Minibinder mutations at a loop surface of Glycoprotein X

A phenylalanine on a loop of Glycoprotein X, from Actinomycetes, marks the site where a 64-residue minibinder is modelled to sit. All structures and binding changes described here are computed, and none is an experimental observation.

Target sequence: MTPQPVDAEVAAALAAAHLDDFFVHSPYIGDDWIRHSSGDPLKHVIGIPVRQDGGVIATYFVELGFSHYDTWPPLVTFVEKDENGQWVRARIGSAAYPFIFNSPGAPTDQNRPTPFQFALHDTYSFPDGRVTQLVCFSYSLDYYISPHAPSPDQKWTPGRDRLDATLNRLYKVLNSTAYAGPSRTAA

Starting binder: SEFDKAKTKEELLAVMRGVLKAEGLSEYFLPFENVVRRFPFTEEFKQMAKKKFLNFVAAVKAEQ

Backbone model:
């Protein structure tokens, strides 16, 4: 499936308005979240805190891509700064890439810390021949590029669902037992 | 395989540690230790952990 482009000015305006609202009203928001704008109004980088023991133990940065928003969810990519200070896809072998492991118990089990299905595939072979990371859940664009059949209450529905759902899921996974630390530990 | 022969968490961790050491990737062991110690040791867990481990090692090697 190839998502159709949307009006770029409308998508950019929705993304900005929805991010502004998220940073005021989300139940998980706080001063430890980070928001970076870029020169591209269809791309925003968000720093998501991992909180333990009354402190922030890590921050993971995701780039949200809005080229198909809000007909489709944001594209979610874990990112890091390169040598020139530019945001690039996080290397799997870096501290900027989280180690996520879903337990073999049902990922949608209501007794699990992550009630939505979520997977982080370190390497995924997309139908178009790309081989790269896949952040796989029903509020991420790449979930829909391969065949999936989400339940109606989990399927991305424009108007009902906004980037809040995307960021809240990422926060909950990073702050759950599915998170096992950064992929590379400090030396 | 050596993964399939592991019957305890400690045997599985020894397999993972040995493979990582042989690849020069010992610095990547800790998250696997956290996972193996955290979750119940079932055949389903073992196969999922094997898949995650092999994919991760291949991905890190490809980045080098």
């Amino acid at each position: 499936m190839t998502p159709q482009p949307v009006d770029a000015e409308v998508a950019a305006a929705l993304a900005a308005a929805h991010l502004d609202d998220f940073f005021v009203h989300s139940p998980y928001i706080g001063d430890d979240w980070i928001r970076h704008s870029s020169g591209d109004p269809l791309k925003h980088v968000i720093g998501i805190p991992v909180r333990q023991d009354g402190g922030v133990i890590a921050t993971y940065f995701v780039e949200l891509g809005f080229s198909h928003y809000d007909t489709w969810p944001p594209l979610v990519t874990f990112v890091e700064k390169d040598e020139n200070g530019q945001w690039v896809r996080a290397r799997i072998g870096s501290a900027a890439y989280p180690f996520i492991f879903n337990s073999p118990g049902a990922p949608t089990d209501q007794n699990r810390p992550t009630p939505f299905q979520f997977a982080l595939h370190d390497t995924y072979s997309f139908p178009d021949g790309r081989v790269t990371q896949l952040v796989c859940f029903s509020y991420s664009l790449d979930y829909y590029i391969s065949p999936h059949a989400p339940s109606p209450d989990q399927k991305w529905t424009p108007g009902r669902d906004r980037l809040d759902a995307t960021l809240n899921r990422l926060y909950k996974v990073l702050n759950s037992t599915a998170y096992a630390g950064p992929s590379r530990t400090a030396a | 395989s050596e993964f399939d022969k592991a019957k305890t968490k400690e045997e599985l961790l020894a397999v993972m540690r040995g493979v990582l050491k042989a690849e020069g990737l010992s610095e990547y062991f800790l998250p696997f230790e956290n996972v193996v110690r955290r979750f119940p040791f079932t055949e389903e867990f073992k196969q999922m952990a094997k898949k995650k481990f092999l994919n991760f090692v291949a991905a890190v090697k490809a980045e080098q």

That phenylalanine is the target's Phe101, and the binder approaches it with helices 2 and 3 and their adjacent loops. Every mutation is in the binder, and each variant is built on and compared with the parent, the best design up to that point.

1. Binder Phe39, in the loop after helix 2, rests on target Phe101 and Ser103. With p.Phe39Tyr, the predicted association with the target improves. Tyr39 keeps these contacts, hydrogen-bonds to the backbone of both residues and reaches target Gly105 and Ala106. Binder Pro31 and Arg38 also gain contacts, with target Ala180 and Pro107 respectively. The added hydroxyl probably suits a loop with backbone groups available for bonding. This variant becomes the parent.

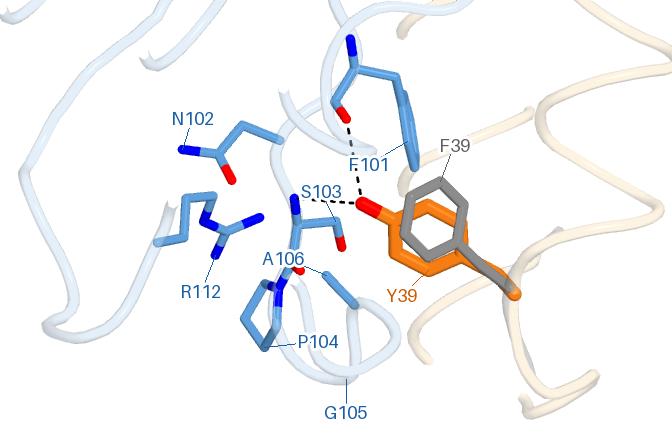
p.Phe39Tyr beside target Phe101 to Ala106 and Arg112, with the old side chain gray, the new one orange and target residues blue. Only one of the repeated predictions is pictured each time, with dashes for its possible hydrogen bonds; a bond that most other predictions lack is treated as absent in the text.

2. Binder Tyr28, in the loop before helix 2, hydrogen-bonds to the backbone of target Gly93 and lies against Gly93, Ser183 and Arg184. The p.Tyr28Trp variant is predicted to bind much more loosely. Trp28 keeps the hydrogen bond but leaves Ser183, and binder Leu30, Pro31 and Arg38 each give up a contact. The larger ring may push helix 2 out of position.

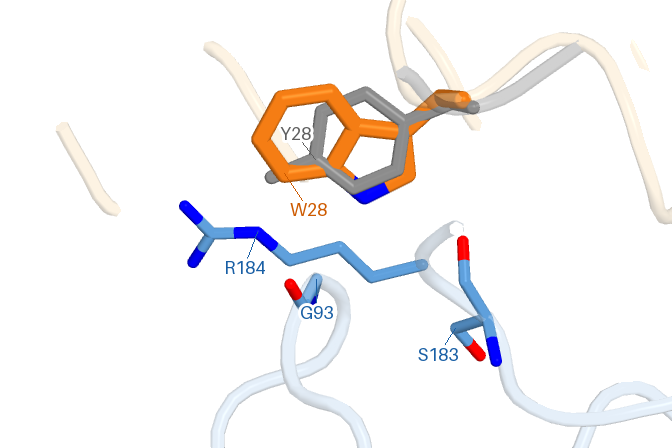
p.Tyr28Trp with target Gly93, Ser183 and Arg184.

3. Binder Val35, in helix 2, touches target Phe99 and Phe101, while binder Ala59, in helix 3, touches target Ile92. There is reason to expect that p.Val35Met/p.Ala59Tyr makes binding far weaker. No reliable placement on the target emerges. Both replacements are larger and could crowd the interface, but their effects cannot be separated.

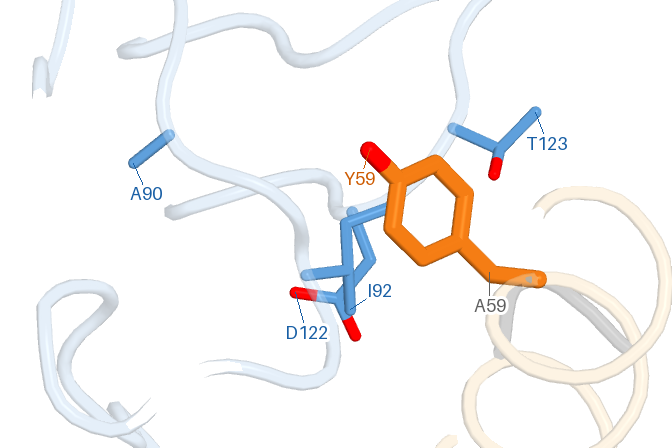
p.Ala59Tyr, overlaid on the parent's pose, with target Ala90, Ile92, Asp122 and Thr123.

4. Binder Met48, in helix 3, lies across target Phe101, Ser103 and Pro104. When p.Met48Phe is introduced into the parent, predicted binding is weakened. Phe48 touches the same residues, and binder Asn55 gains a hydrogen bond to the backbone of target Thr123. However, binder Tyr39 loses its bond to target Ser103, and binder Tyr28 leaves target Ser183. In this parent, the rigid ring may be harder to accommodate than flexible methionine.

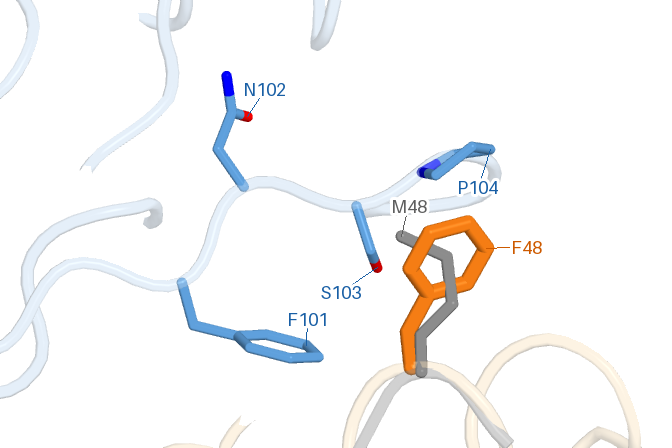
p.Met48Phe with target Phe101, Asn102, Ser103 and Pro104.

5. Binder Glu27, in the loop before helix 2, forms a salt bridge with target Arg184 and hydrogen-bonds to target Thr185 through its backbone. Binder Val60, in helix 3, touches target Ile92. The pair p.Glu27Leu/p.Val60Asn sharply diminishes predicted affinity, and the binder's position becomes uncertain. Leucine cannot pair with arginine's charge, and asparagine is a polar partner for a hydrophobic isoleucine, so either could be responsible.

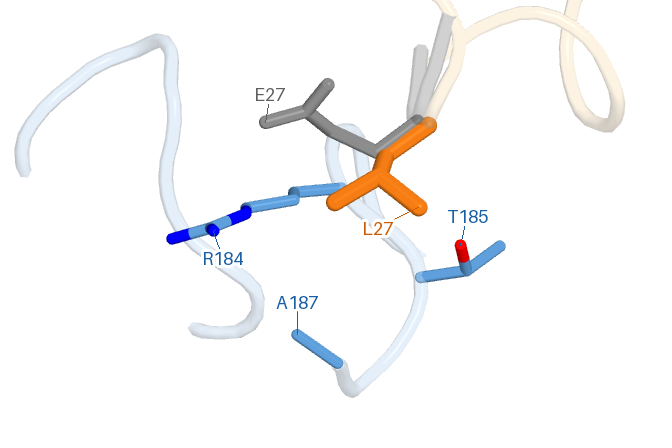
p.Glu27Leu, superposed on the parent's pose, with target Arg184, Thr185 and Ala187.

6. The next variant, p.Glu27His/p.Glu63Asn, replaces both the partner of target Arg184 and a glutamate at the end of helix 3, which touches target Arg91 and Ile92 and hydrogen-bonds to the backbone of Ile92 and Gly93. It is predicted to bind much worse. His27 keeps the backbone bonds to Thr185 and meets target Ala187, but the salt bridge is gone. Asn63 only grazes Ile92, and binder Tyr39 loses its hold on target Ser103 and Gly105. Removing acids near two target arginines is a plausible cause, though neither loss is isolated.

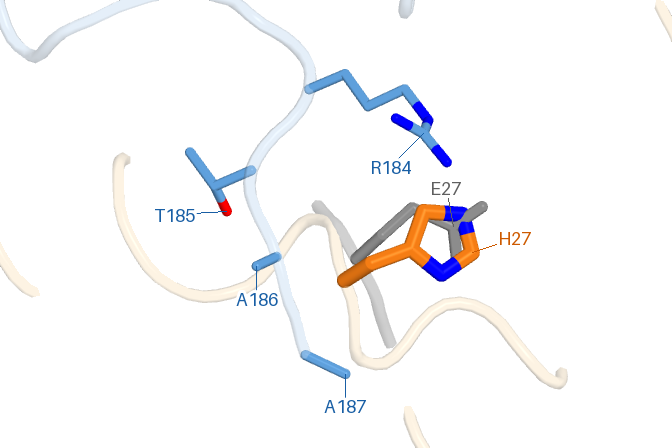
p.Glu27His with target Arg184, Thr185, Ala186 and Ala187.

7. Binder Phe32, in helix 2, sits against target Phe99. With p.Phe32Tyr, the modelled association deteriorates badly. Tyr32 still touches Phe99, but binder Phe56 no longer does. The hydroxyl may disrupt a close hydrophobic cluster, and unlike that of Tyr39 it finds no hydrogen-bond partner on the target.

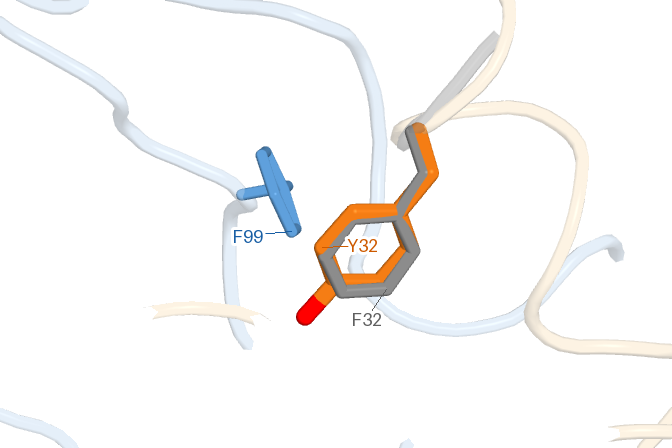
p.Phe32Tyr with target Phe99.

8. Binder Pro31, in helix 2, contacts target Phe99 and Ala180, and binder Glu63 holds the target's Arg91 to Gly93 stretch. For p.Pro31Asn/p.Glu63Asn, the prediction is much looser binding, with no dependable docked structure. Asn31 gives up proline's rigidity and nonpolar ring, while Asn63 is shorter than glutamate and uncharged. Asn63 is shared with variant 6, which makes it a suspect without establishing its role.

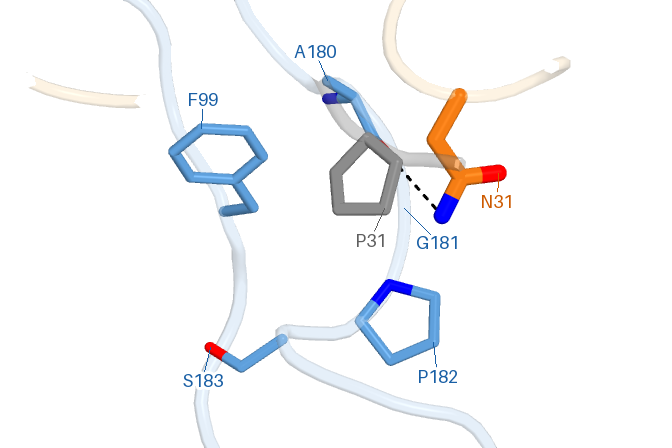
p.Pro31Asn with target Phe99, Ala180, Gly181, Pro182 and Ser183.

9. Binder Phe56, in helix 3, spans target Ile92, Phe99 and Ser183, and binder Glu63 lies beside target Arg91. Binding is expected to be far weaker with p.Phe56Met/p.Glu63Arg. Met56 makes no lasting contact, and Arg63 brings a positive charge close to Arg91, although it still bonds to the Ile92 backbone. Binder Tyr28 and Met48 lose contacts too. Lost aromatic packing and charge repulsion could both contribute.

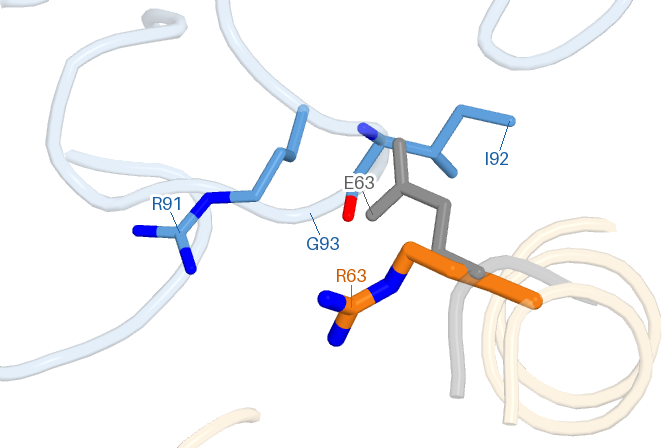
p.Glu63Arg with target Arg91, Ile92 and Gly93.

10. Binder Arg38, at the end of helix 2, touches target Pro107 and Thr177 and hydrogen-bonds to the backbone of Thr177 and Tyr179. Introducing p.Arg38Pro greatly weakens predicted binding. Pro38 has no persistent partner, binder Tyr28 and Tyr39 lose their bonds to target Gly93 and Phe101 respectively, and binder Pro31 leaves target Ala180. Proline lacks arginine's reach and hydrogen-bond donors, and it may also distort the helix.

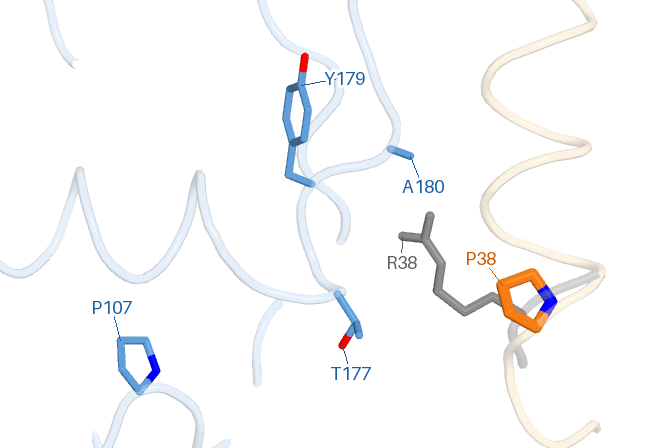
p.Arg38Pro with target Pro107, Thr177, Tyr179 and Ala180.

11. Binder Ala49, in helix 3, just brushes target Phe101. The mutation p.Ala49Gln appears to cut predicted affinity severely, and the binder cannot be placed with any certainty. A light contact need not mean spare room: the longer, polar glutamine probably does not fit beside the Phe101 ring.

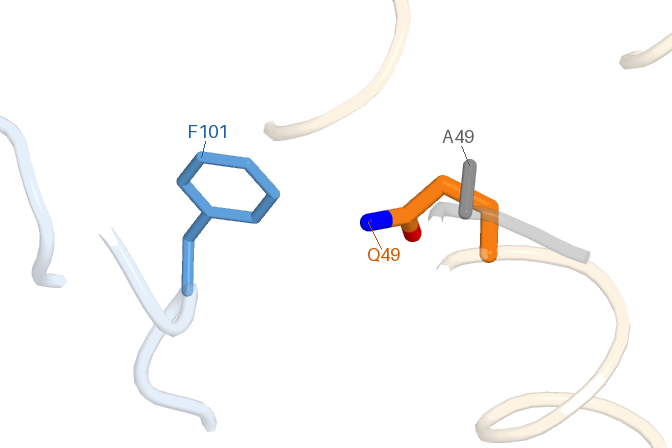
p.Ala49Gln with target Phe101.

12. Binder Phe45, early in helix 3, also meets target Phe101. The p.Phe45Tyr variant binds much worse in the prediction. Tyr45 stays on Phe101, and binder Ala59 gains target Asp122, but binder Tyr28 loses its hydrogen bond and Pro31 and Arg38 shed contacts. The hydroxyl makes no bond to the target and may shift the helices, although the local contacts alone do not explain so large a drop.

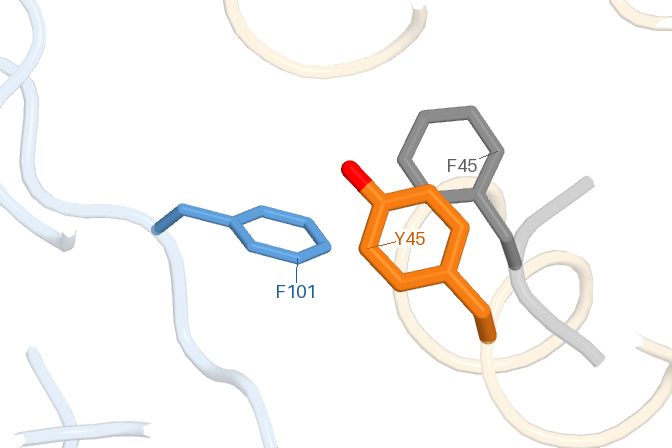
p.Phe45Tyr with target Phe101.

13. Binder Val60 lies against target Ile92 near the end of helix 3. With p.Val60Glu, the computed association deteriorates steeply, and no trustworthy arrangement of the complex is found. A carboxylate is probably costly against this hydrophobic side chain. Variant 5, with polar asparagine here, is consistent with that reading but carries a second mutation.

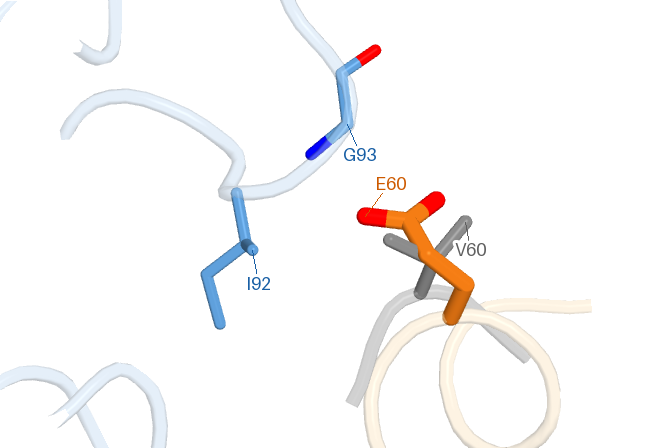
p.Val60Glu, placed on the parent's pose, with target Ile92 and Gly93.

14. Binder Glu44, near the start of helix 3, makes only glancing contact with target Pro104. The p.Glu44Met variant is predicted to bind about as tightly as the parent. Met44 settles against Pro104 with no other change in contacts, which suggests a peripheral position where extra nonpolar contact is worth little. The mutation is not carried forward.

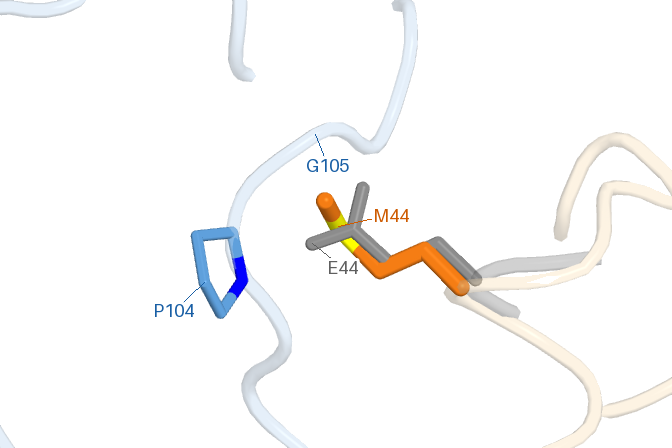
p.Glu44Met with target Pro104 and Gly105.

15. Binder Asn34, in helix 2, hydrogen-bonds to the backbone of target Ala180, and binder Met48 covers target Phe101, Ser103 and Pro104. There is reason to expect that p.Asn34Ile/p.Met48Phe makes binding stronger. Ile34 trades the hydrogen bond for nonpolar contact with Ala180, and Phe48 keeps methionine's partners. Binder Asn55 now bonds to the backbone of target Asp122 and Thr123, and binder Phe56 reaches Asp122. In exchange, binder Glu27 and Tyr39 lose bonds to target Thr185 and Ser103 respectively, and binder Pro31 leaves Ala180. Since Phe48 alone is unfavorable in variant 4, Ile34 appears to make the difference, perhaps by reseating the helices. Whether it would help without Phe48 is untested. Both mutations pass into the new parent.

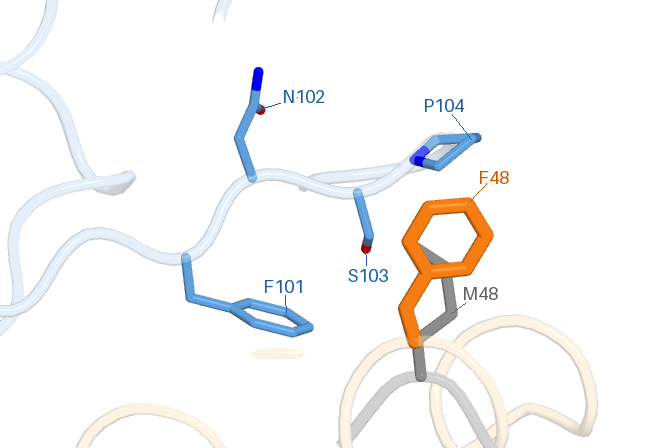
p.Met48Phe, from the double mutant, with target Phe101, Asn102, Ser103 and Pro104.

16. In helix 3, binder Lys52 lies along target Phe99 and Phe101, bonds to the Ile100 backbone and forms a salt bridge with Asp122. Binder Asn55 bonds to the backbone of target Asp122 and Thr123. When p.Lys52Leu/p.Asn55Thr is introduced, predicted binding falls far below the parent's, and the docking is unresolved. Leucine cannot make lysine's polar interactions, and threonine may be too short to replace asparagine. Their separate costs are unknown.

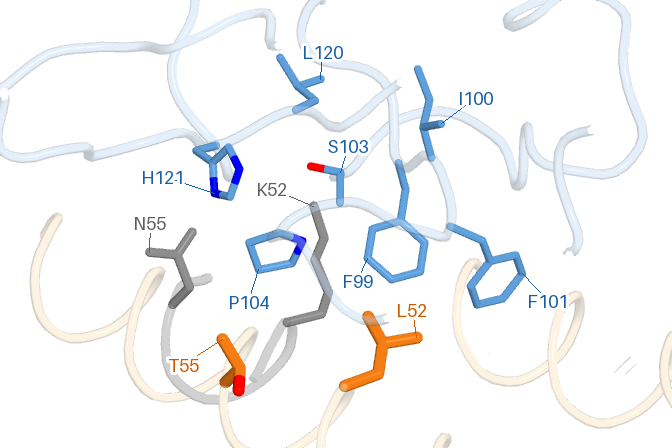
p.Lys52Leu/p.Asn55Thr with target Phe99, Ile100, Phe101, Ser103, Pro104, Leu120 and His121.

17. Binder Pro31 now touches target Phe99 and Ser183, while binder Ala58, in helix 3, skims target Thr123. The pair p.Pro31Ala/p.Ala58Val greatly diminishes modelled affinity and yields no convincing bound structure. Losing proline could loosen the start of helix 2, as it could in variant 8, but branched valine is also less suited to a helix than alanine. Neither mutation is tested alone.

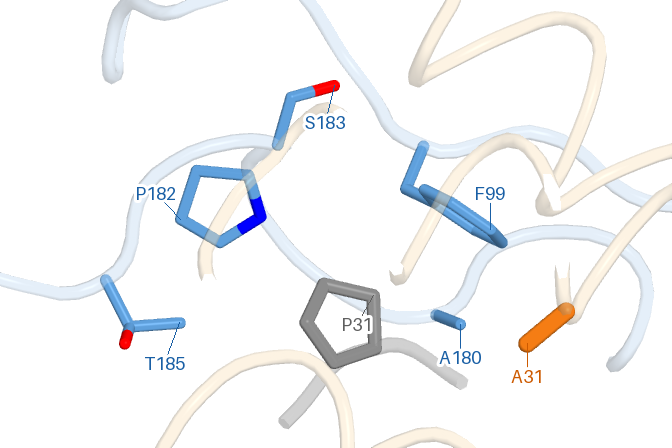
p.Pro31Ala, overlaid on the parent's pose, with target Phe99, Ala180, Pro182, Ser183 and Thr185.

18. Binder Phe56 now reaches target Ile92, Phe99, Asp122 and Ser183. The p.Phe56Gln variant is predicted to bind much worse. Gln56 retains only Phe99, and renewed backbone bonds between binder Glu27 and target Thr185 do not compensate. Together with the methionine in variant 9, this suggests that a broad aromatic ring is needed to bridge these target loops.

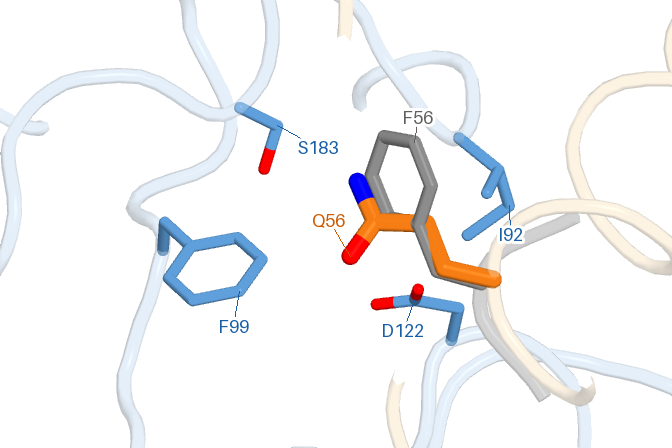
p.Phe56Gln with target Ile92, Phe99, Asp122 and Ser183.

The best design overall is variant 15, which carries p.Asn34Ile/p.Phe39Tyr/p.Met48Phe. It is predicted to bind far better than the starting binder, and its interface is modelled with confidence.

Final binder: SEFDKAKTKEELLAVMRGVLKAEGLSEYFLPFEIVVRRYPFTEEFKQFAKKKFLNFVAAVKAEQ

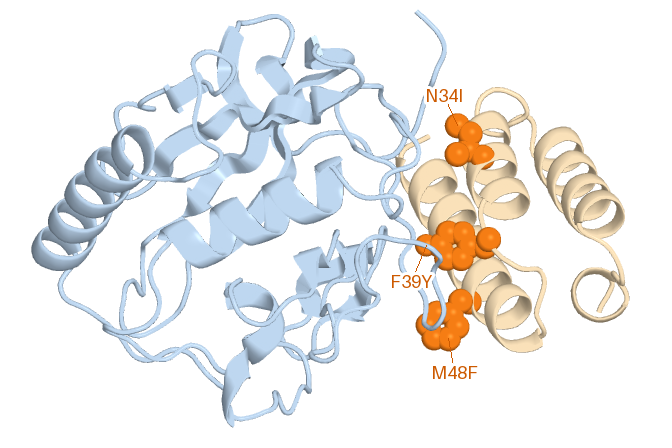
The whole final complex, with the target pale blue, the binder pale orange and the side chains that differ from the start as orange spheres.

The predictions favor close nonpolar packing around target Phe99, Phe101 and Ile92. On the binder, this means phenylalanine at 32, 45 and 56, a small residue at 49 and a hydrophobic one such as valine at 60. Ile34 against target Ala180 is favored together with Phe48, whereas Phe48 alone is not. Pro31, Val35 and Ala59 also line this surface, though they are only ever changed alongside other residues.

Around this core, the predictions favor side chains that reach the backbone of the target's loops: binder Tyr39 to Phe101, Tyr28 to Gly93, and Arg38 to Thr177 and Tyr179. Paired mutations give weaker support for keeping binder Glu27 and Glu63 near target Arg184 and Arg91, and binder Lys52 and Asn55 near target Asp122. Binder position 44 accepts either glutamate or methionine. The changes to avoid are hydroxyls on the rings at 32 and 45, extra bulk at 28 or 49, proline at 38, and polar or charged replacements at 56 and 60.